# Fitting a minibinder to archaeal translation initiation factor 2 subunit beta

How can a helical protein cover a surface where hydrocarbon and charge lie side by side? Burying leucines and isoleucines is generally favorable, but neighboring charges and backbone groups then need partners to replace their water. Archaeal translation initiation factor 2 subunit beta poses this problem across a site formed largely of helices and loops.

The target sequence is: MDDSRYEMLLQRLYSKIPARSEKGAFRLEIPQPDVVWSGNRTILRNFDDYPKILRRDPEKLLLFLAKEIGTSANIVNEKAFFVGKWESTIFHSLLQKYIKEYVVCPVCNSPDTRVEKVKRLVFLTCEACGARSPIKGKFV

The starting binder, of 90 residues, is: SRRKYLRRLRRVIRLIIFDVRPILLRNFKKYEKLRPKFYEGIREAREARGDPKRAKRLLREILDKVKEAFKDDPGAVEVLDILRELVDVL

Predicted structure:
């Protein structure tokens, strides 16, 4: 068995991944919110990208955004419509909040998680470390 | 030893997930296509942890599939080759 080769390969790997050298933090890059206004409405035109990237229920994500903003919202043709004029920066901030609270594994901080619903219980299952963590099911 | 193998297997699986994900996201269409098979393969390799030959084979298959899809990306190929060598020395 070549223990020194294993450690050498680890060193080579870490030297080739500059983004991970930031203390092993895992980042989920999300597209910039594509926001336009039409009258007293805000249209998030690329809304559909976020539930796909996060692998979450689009209606549950919309519910979270609408509640955090304090407005009414609905999905039409993969776009999200919000009552009122809202800046793209609020959507980016709330999406990051959603990721931190409902997507990121609390054990290893990986965003590669999935939701498992068993009877009345909801779990966040991490594909990176295998941990199962109970979470509130309202927005997932 | 069995304990050392299992510790290293868990670490290598984590490295594959964390280092391959940024590669997949360099091309979102390929990410969408490969994501289900990638996570399925990871789950199967984890479940096969008691059989080192099978677990290694499953991990190599995942890495080879991603490498073929990203063969025109030299930076991606370099990382994937290192990960594959890590699997080989488990």

All structures and binding outcomes here are computed predictions, not laboratory measurements. Each trial mutates the working design, the best binder so far. Target residues are labelled as such; all others belong to the binder.

## Around target D112

Trial 1 pairs R21H with R35G. Relative to the starting design, they make the predicted interaction weaker. R21, on helix 1, forms a salt bridge with target D112 and a hydrogen bond to the backbone of target R27. R35, on helix 2, lies against target R55. The variant cannot be placed reliably, and neither mutation can be blamed alone.

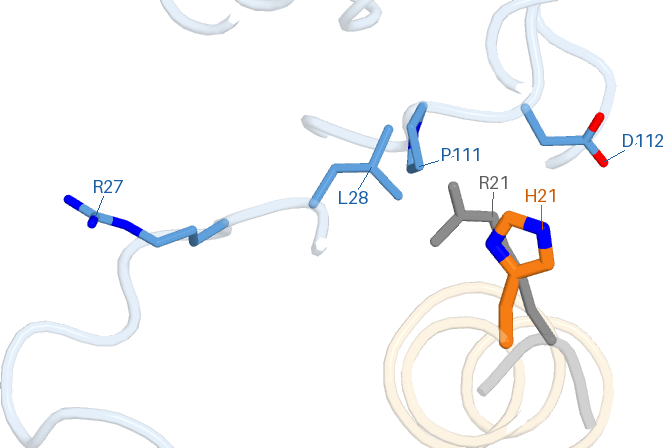
R21H near target R27, L28, P111 and D112, with the old side chain gray, the new one orange and target residues blue. Each close-up shows one of several predicted models, with close polar atoms joined by dashes; the description keeps to bonds found in a majority of the models.

With Y39K and V79A in place in trial 2, predicted binding is weaker than for the working design. Y39 hydrogen-bonds to target D112 and rests against target E127, while V79, on helix 4, only grazes the target. Losing the tyrosine plausibly matters, but the mutations are not separated and the new arrangement is uncertain.

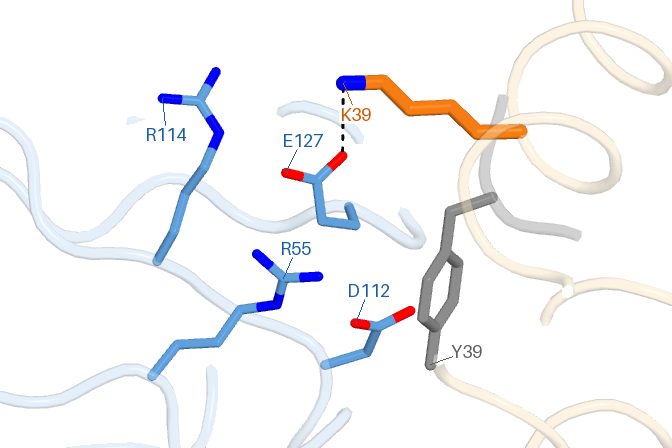
Y39K beside target R55, D112, R114 and E127.

## From target Y6 to target I53

Trial 3 makes one mutation, R8I. The predicted outcome is an improvement, and it is carried forward. On helix 1, isoleucine gives up a salt bridge to target D3 but keeps contact with target Y6. Hydrocarbon may suit that ring in this design, although new contacts at D19, R21 and P22 could also contribute.

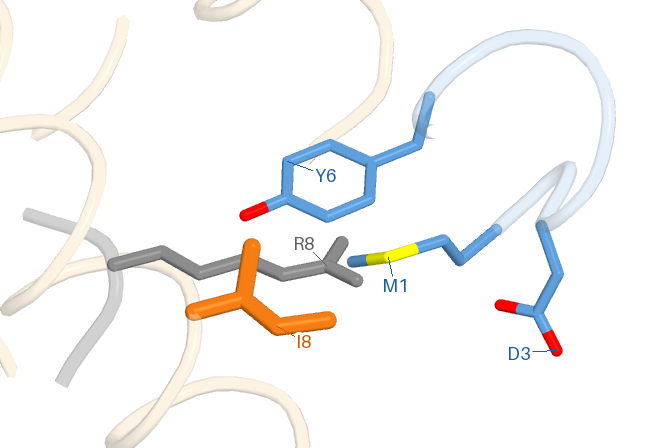
R8I beside target M1, D3 and Y6.

Following D19E and P22A in trial 4, modelled binding is essentially unchanged, so the working design stands. Glutamate preserves the salt bridge to target R20, while alanine loses proline's contact with target A25. Gains at I17 and F28 may offset losses at R21.

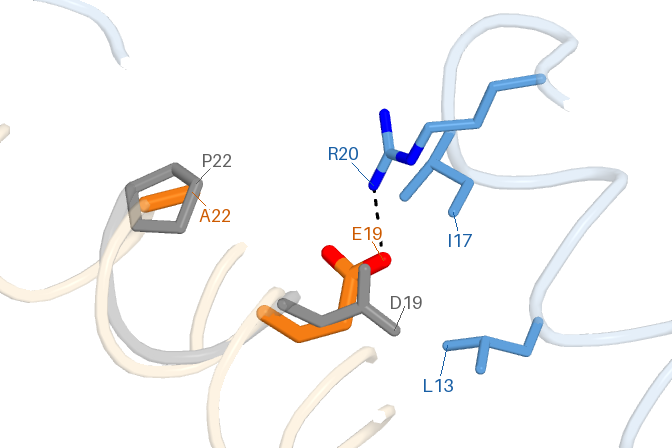
D19E and P22A with target L13, I17 and R20, the old binder overlaid on the new pose.

The F28M variant of trial 5 is predicted to bind better and becomes the working design. On helix 2, phenylalanine meets target I53; methionine reaches target K52 as well. Its flexible chain may fit this surface more comfortably than a rigid ring.

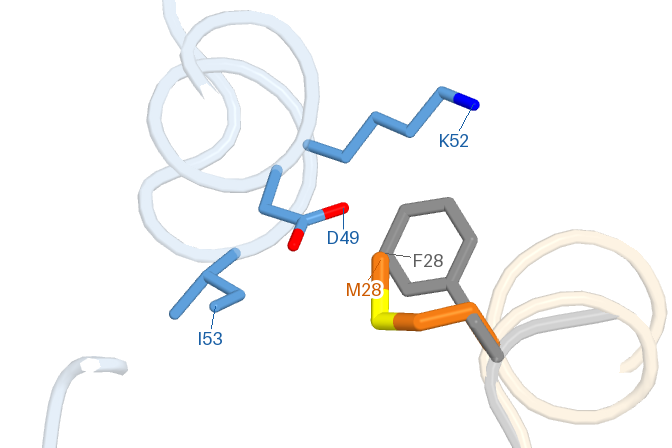
F28M with target D49, K52 and I53, the old binder overlaid on the new pose.

## Helix 1 and the target loops

Consider R11L with R46Q, trial 6, which greatly worsens predicted binding. Position 11 only brushes target Y6 before and after. Glutamine 46 keeps a hydrogen bond to the backbone of target E127 and adds one to target A128, but leaves target G130. These local changes hardly explain so large a decline.

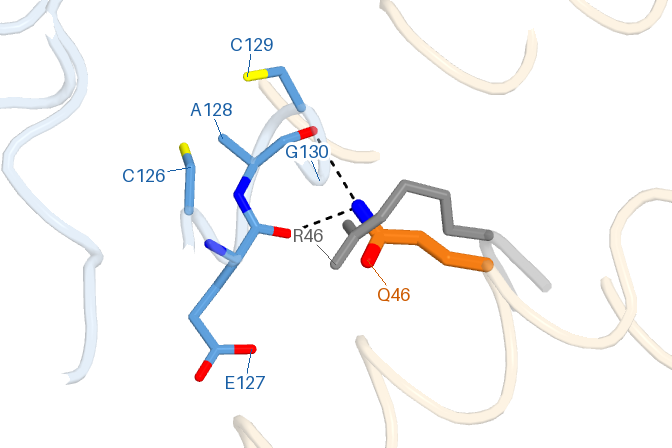
R46Q beside target C126 through G130.

Relative to the working design, I13Y and I17A in trial 7 make the computed interaction much weaker. Position 13 stays marginal to the interface. I17 spans target D112, E127 and A128, whereas alanine reaches only the last, suggesting that it is too small, though its effect is not isolated.

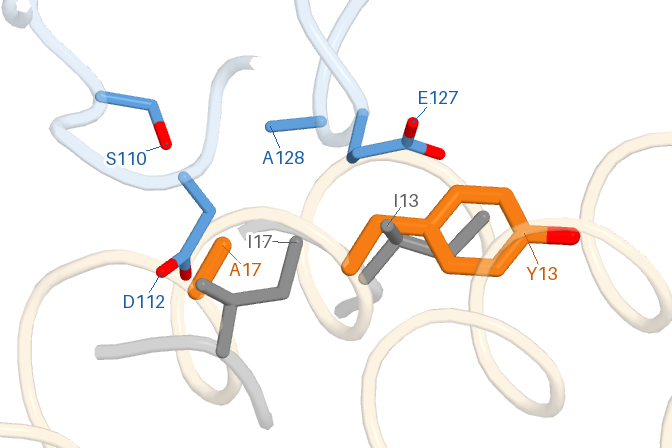
I17A and I13Y near target S110, D112, E127 and A128.

With R11L alone in trial 8, predicted binding is far weaker, so this mutation could account for trial 6 without R46Q. Leucine settles against target Y6, but V89 loses that ring and I82 loses target L9. A local gain may therefore disturb the seating of helix 4.

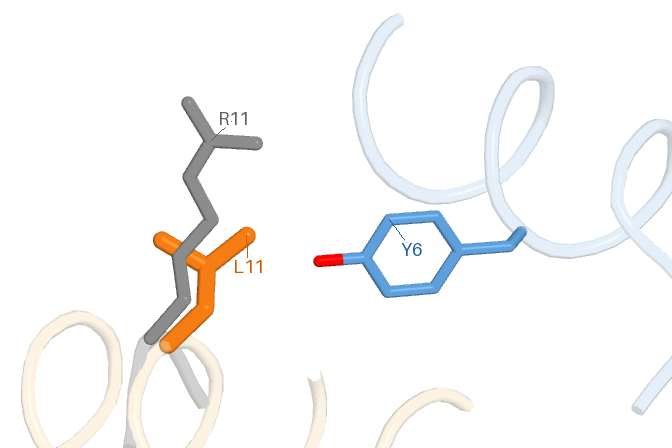
R11L beside target Y6.

Trial 9 introduces L15I. The modelled outcome is a steep decline. Leucine sits against target L13, whereas isoleucine merely skims it and nearby residues. The two are isomers, so shape is the likely cause: isoleucine branches closer to the backbone.

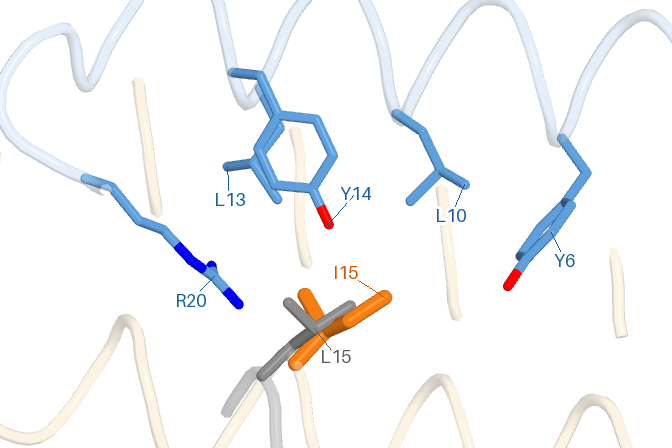
L15I among target Y6, L10, L13, Y14 and R20.

Following F18A and E32L in trial 10, the complex shows improved predicted binding, and both mutations are kept. Alanine gives up the ring's contacts with target R20 and A25. Leucine 32 still lies against target K52, without the former salt bridge. These losses do not explain the gain, and neither mutation can take sole credit.

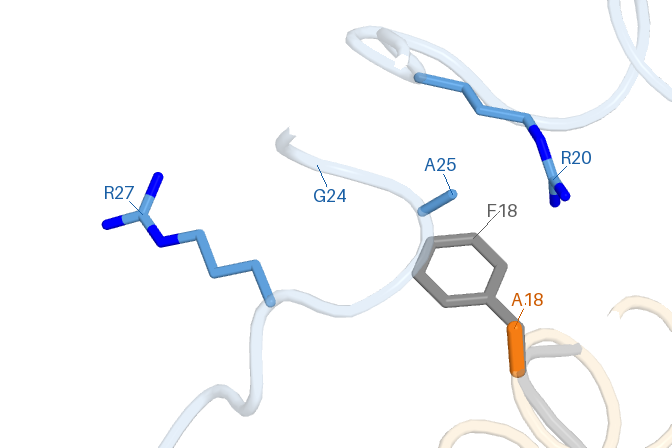
F18A near target R20, G24, A25 and R27.

The I17V and P22N variant of trial 11 is expected to bind better and is carried forward. Valine retains contact with target D112 and A128, though not target E127. Asparagine hydrogen-bonds to the backbone of target R27, where proline has no lasting contact. That bond is a plausible, unisolated source of the gain.

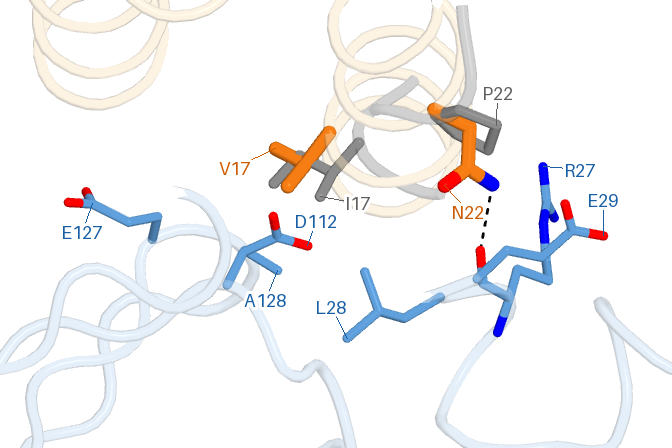
I17V and P22N near target R27, L28, E29, D112, E127 and A128.

Consider R11M with V17N, trial 12, which worsens computed binding. R11 now hydrogen-bonds to target Y14, a bond methionine loses. Asparagine 17 keeps valine's neighbors but puts a polar amide in place of hydrocarbon. Either change could be costly.

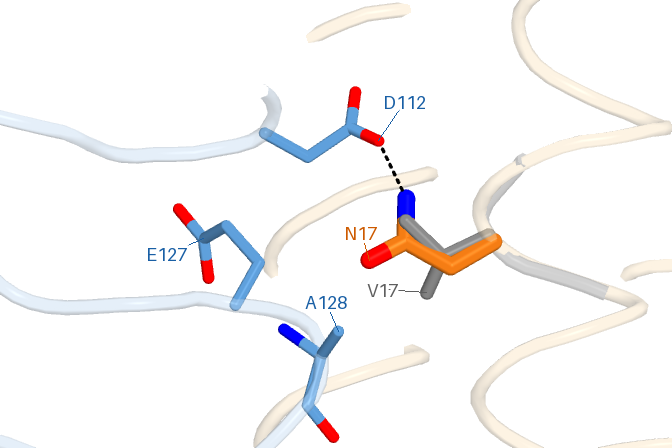
V17N beside target D112, E127 and A128.

## Helix 2 and the adjoining face of helix 1

Relative to the working design, L32R and R43H in trial 13 make the predicted interaction far weaker. L32 touches target K52, and R43 forms a salt bridge with target E127. Repulsion from the lysine and loss of the bridge are both possible, but the variant's placement is too uncertain to tell.

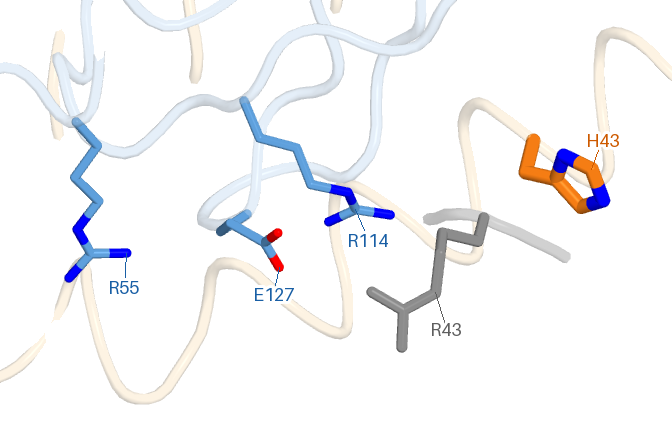
R43H near target R55, R114 and E127.

With A18F and M28F in place in trial 14, modelled binding is weaker. Position 18 trades target F26 for target R20, and position 28 adds target K52 to target D49 and I53. Meanwhile Y31 loses its hydrogen bond to the backbone of target K52, so the added bulk may shift the fit.

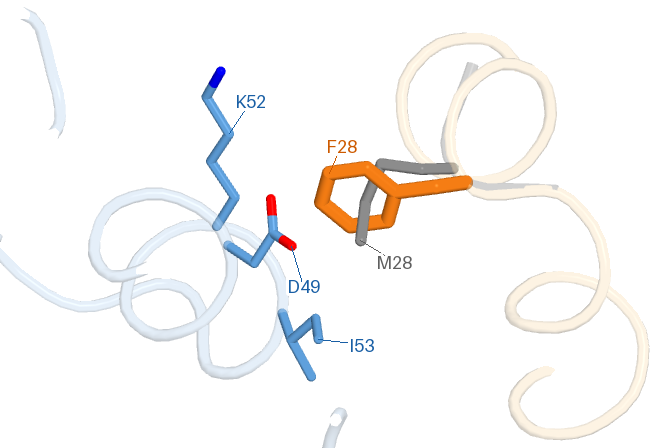
M28F beside target D49, K52 and I53.

Trial 15 makes the mutation R35K. The predicted outcome is a large decline. Despite the like charge of nearby target R55, arginine hydrogen-bonds to the backbone of target K52. Lysine keeps the charge but yields no dependable model of the complex, leaving the cause unresolved.

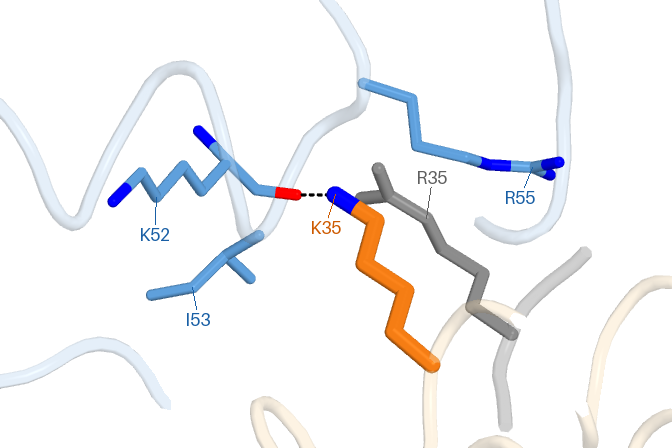
R35K near target K52, I53 and R55.

Following R21W in trial 16, computed binding is severely impaired. Arginine hydrogen-bonds to the backbone of target F26 and R27 and pairs with target D112. Tryptophan spreads over target L28, I53, P111 and D112, but this packing apparently cannot replace the polar network.

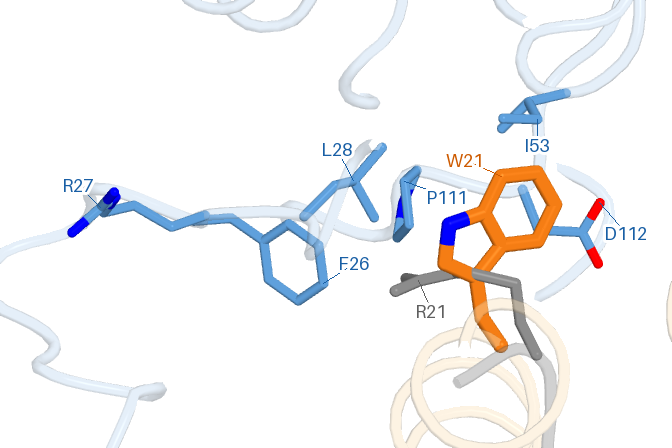
R21W among target F26, R27, L28, I53, P111 and D112.

The D19Y and M28F variant of trial 17 brings no clear predicted gain or loss and is set aside. Tyrosine exchanges a salt bridge with target R27 for contact with target L13, I17 and A25, including a backbone hydrogen bond to the first. F28 again adds target K52, and Y31 again loses its bond there. Opposing effects may cancel.

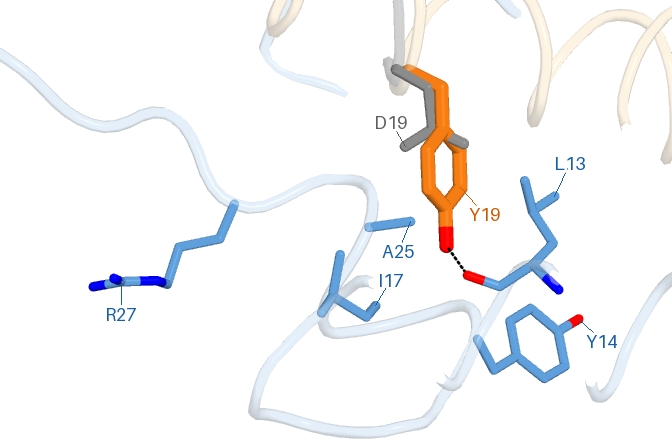
D19Y near target L13, Y14, I17, A25 and R27.

Consider R35E with R46K, trial 18, which worsens predicted binding. Glutamate might seem a natural partner for target R55, yet scarcely reaches it and loses the bond to target K52. Lysine 46 keeps the backbone bond to target E127 but relinquishes target A128, C129 and G130, perhaps because it lacks arginine's broad array of donors.

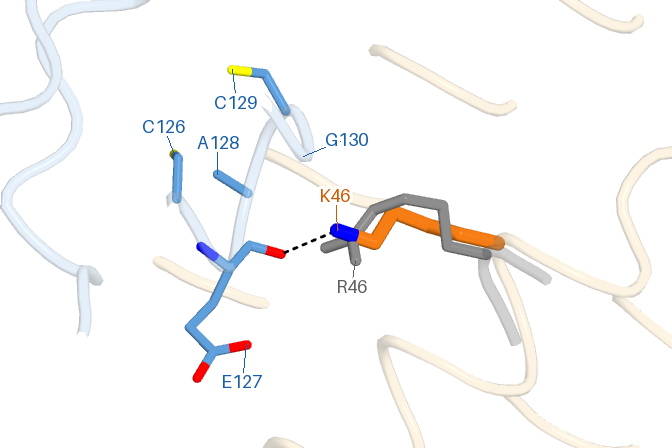
R46K beside target C126 through G130.

Relative to the working design, I8R and R35K in trial 19 leave the predicted interaction about the same, and neither is kept. R8 regains its salt bridge to target D3, and K35 maintains the backbone bond to target K52. Set against trials 3 and 15, this suggests that preferences at both positions depend on the surrounding sequence.

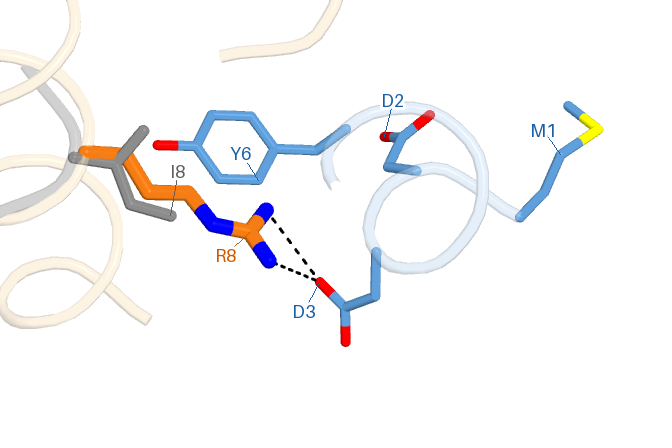
I8R near target M1, D2, D3 and Y6.

## The whole interface

The best design comes from trial 11. It carries R8I, I17V, F18A, P22N, F28M and E32L, and is predicted to bind far better than the start, with a confidently modelled interface.

Its sequence is: SRRKYLRILRRVIRLIVADVRNILLRNMKKYLKLRPKFYEGIREAREARGDPKRAKRLLREILDKVKEAFKDDPGAVEVLDILRELVDVL

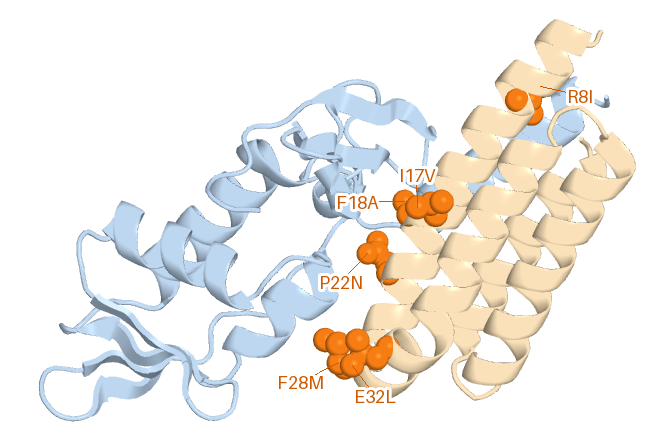
The final complex, with the target pale blue, the binder pale orange and side chains that differ from the start as orange spheres.

On helix 1, the predictions favor R11 near target Y14, leucine at 15 against target L13, and R21 linking target D112 to loop backbone. Single mutations support each choice. Paired mutations suggest a branched hydrophobic residue at 17, a small one at 18 and a hydrogen-bonding amide at 22. Isoleucine at 8 is favored in some contexts.

On helix 2, they favor flexible methionine at 28 against target I53 and, less certainly, L32, Y39, R43 and R46. Arginine is the most dependable choice at 35. Helix 4 lays I82, L83, L86 and V89 along the target's first helix, flanked by salt bridges from E78 and E85, although these positions are untested.

The predictions argue against replacing R11 or R21 with hydrophobic side chains, and against assuming that a similar residue, such as isoleucine at 15, will fill the same role.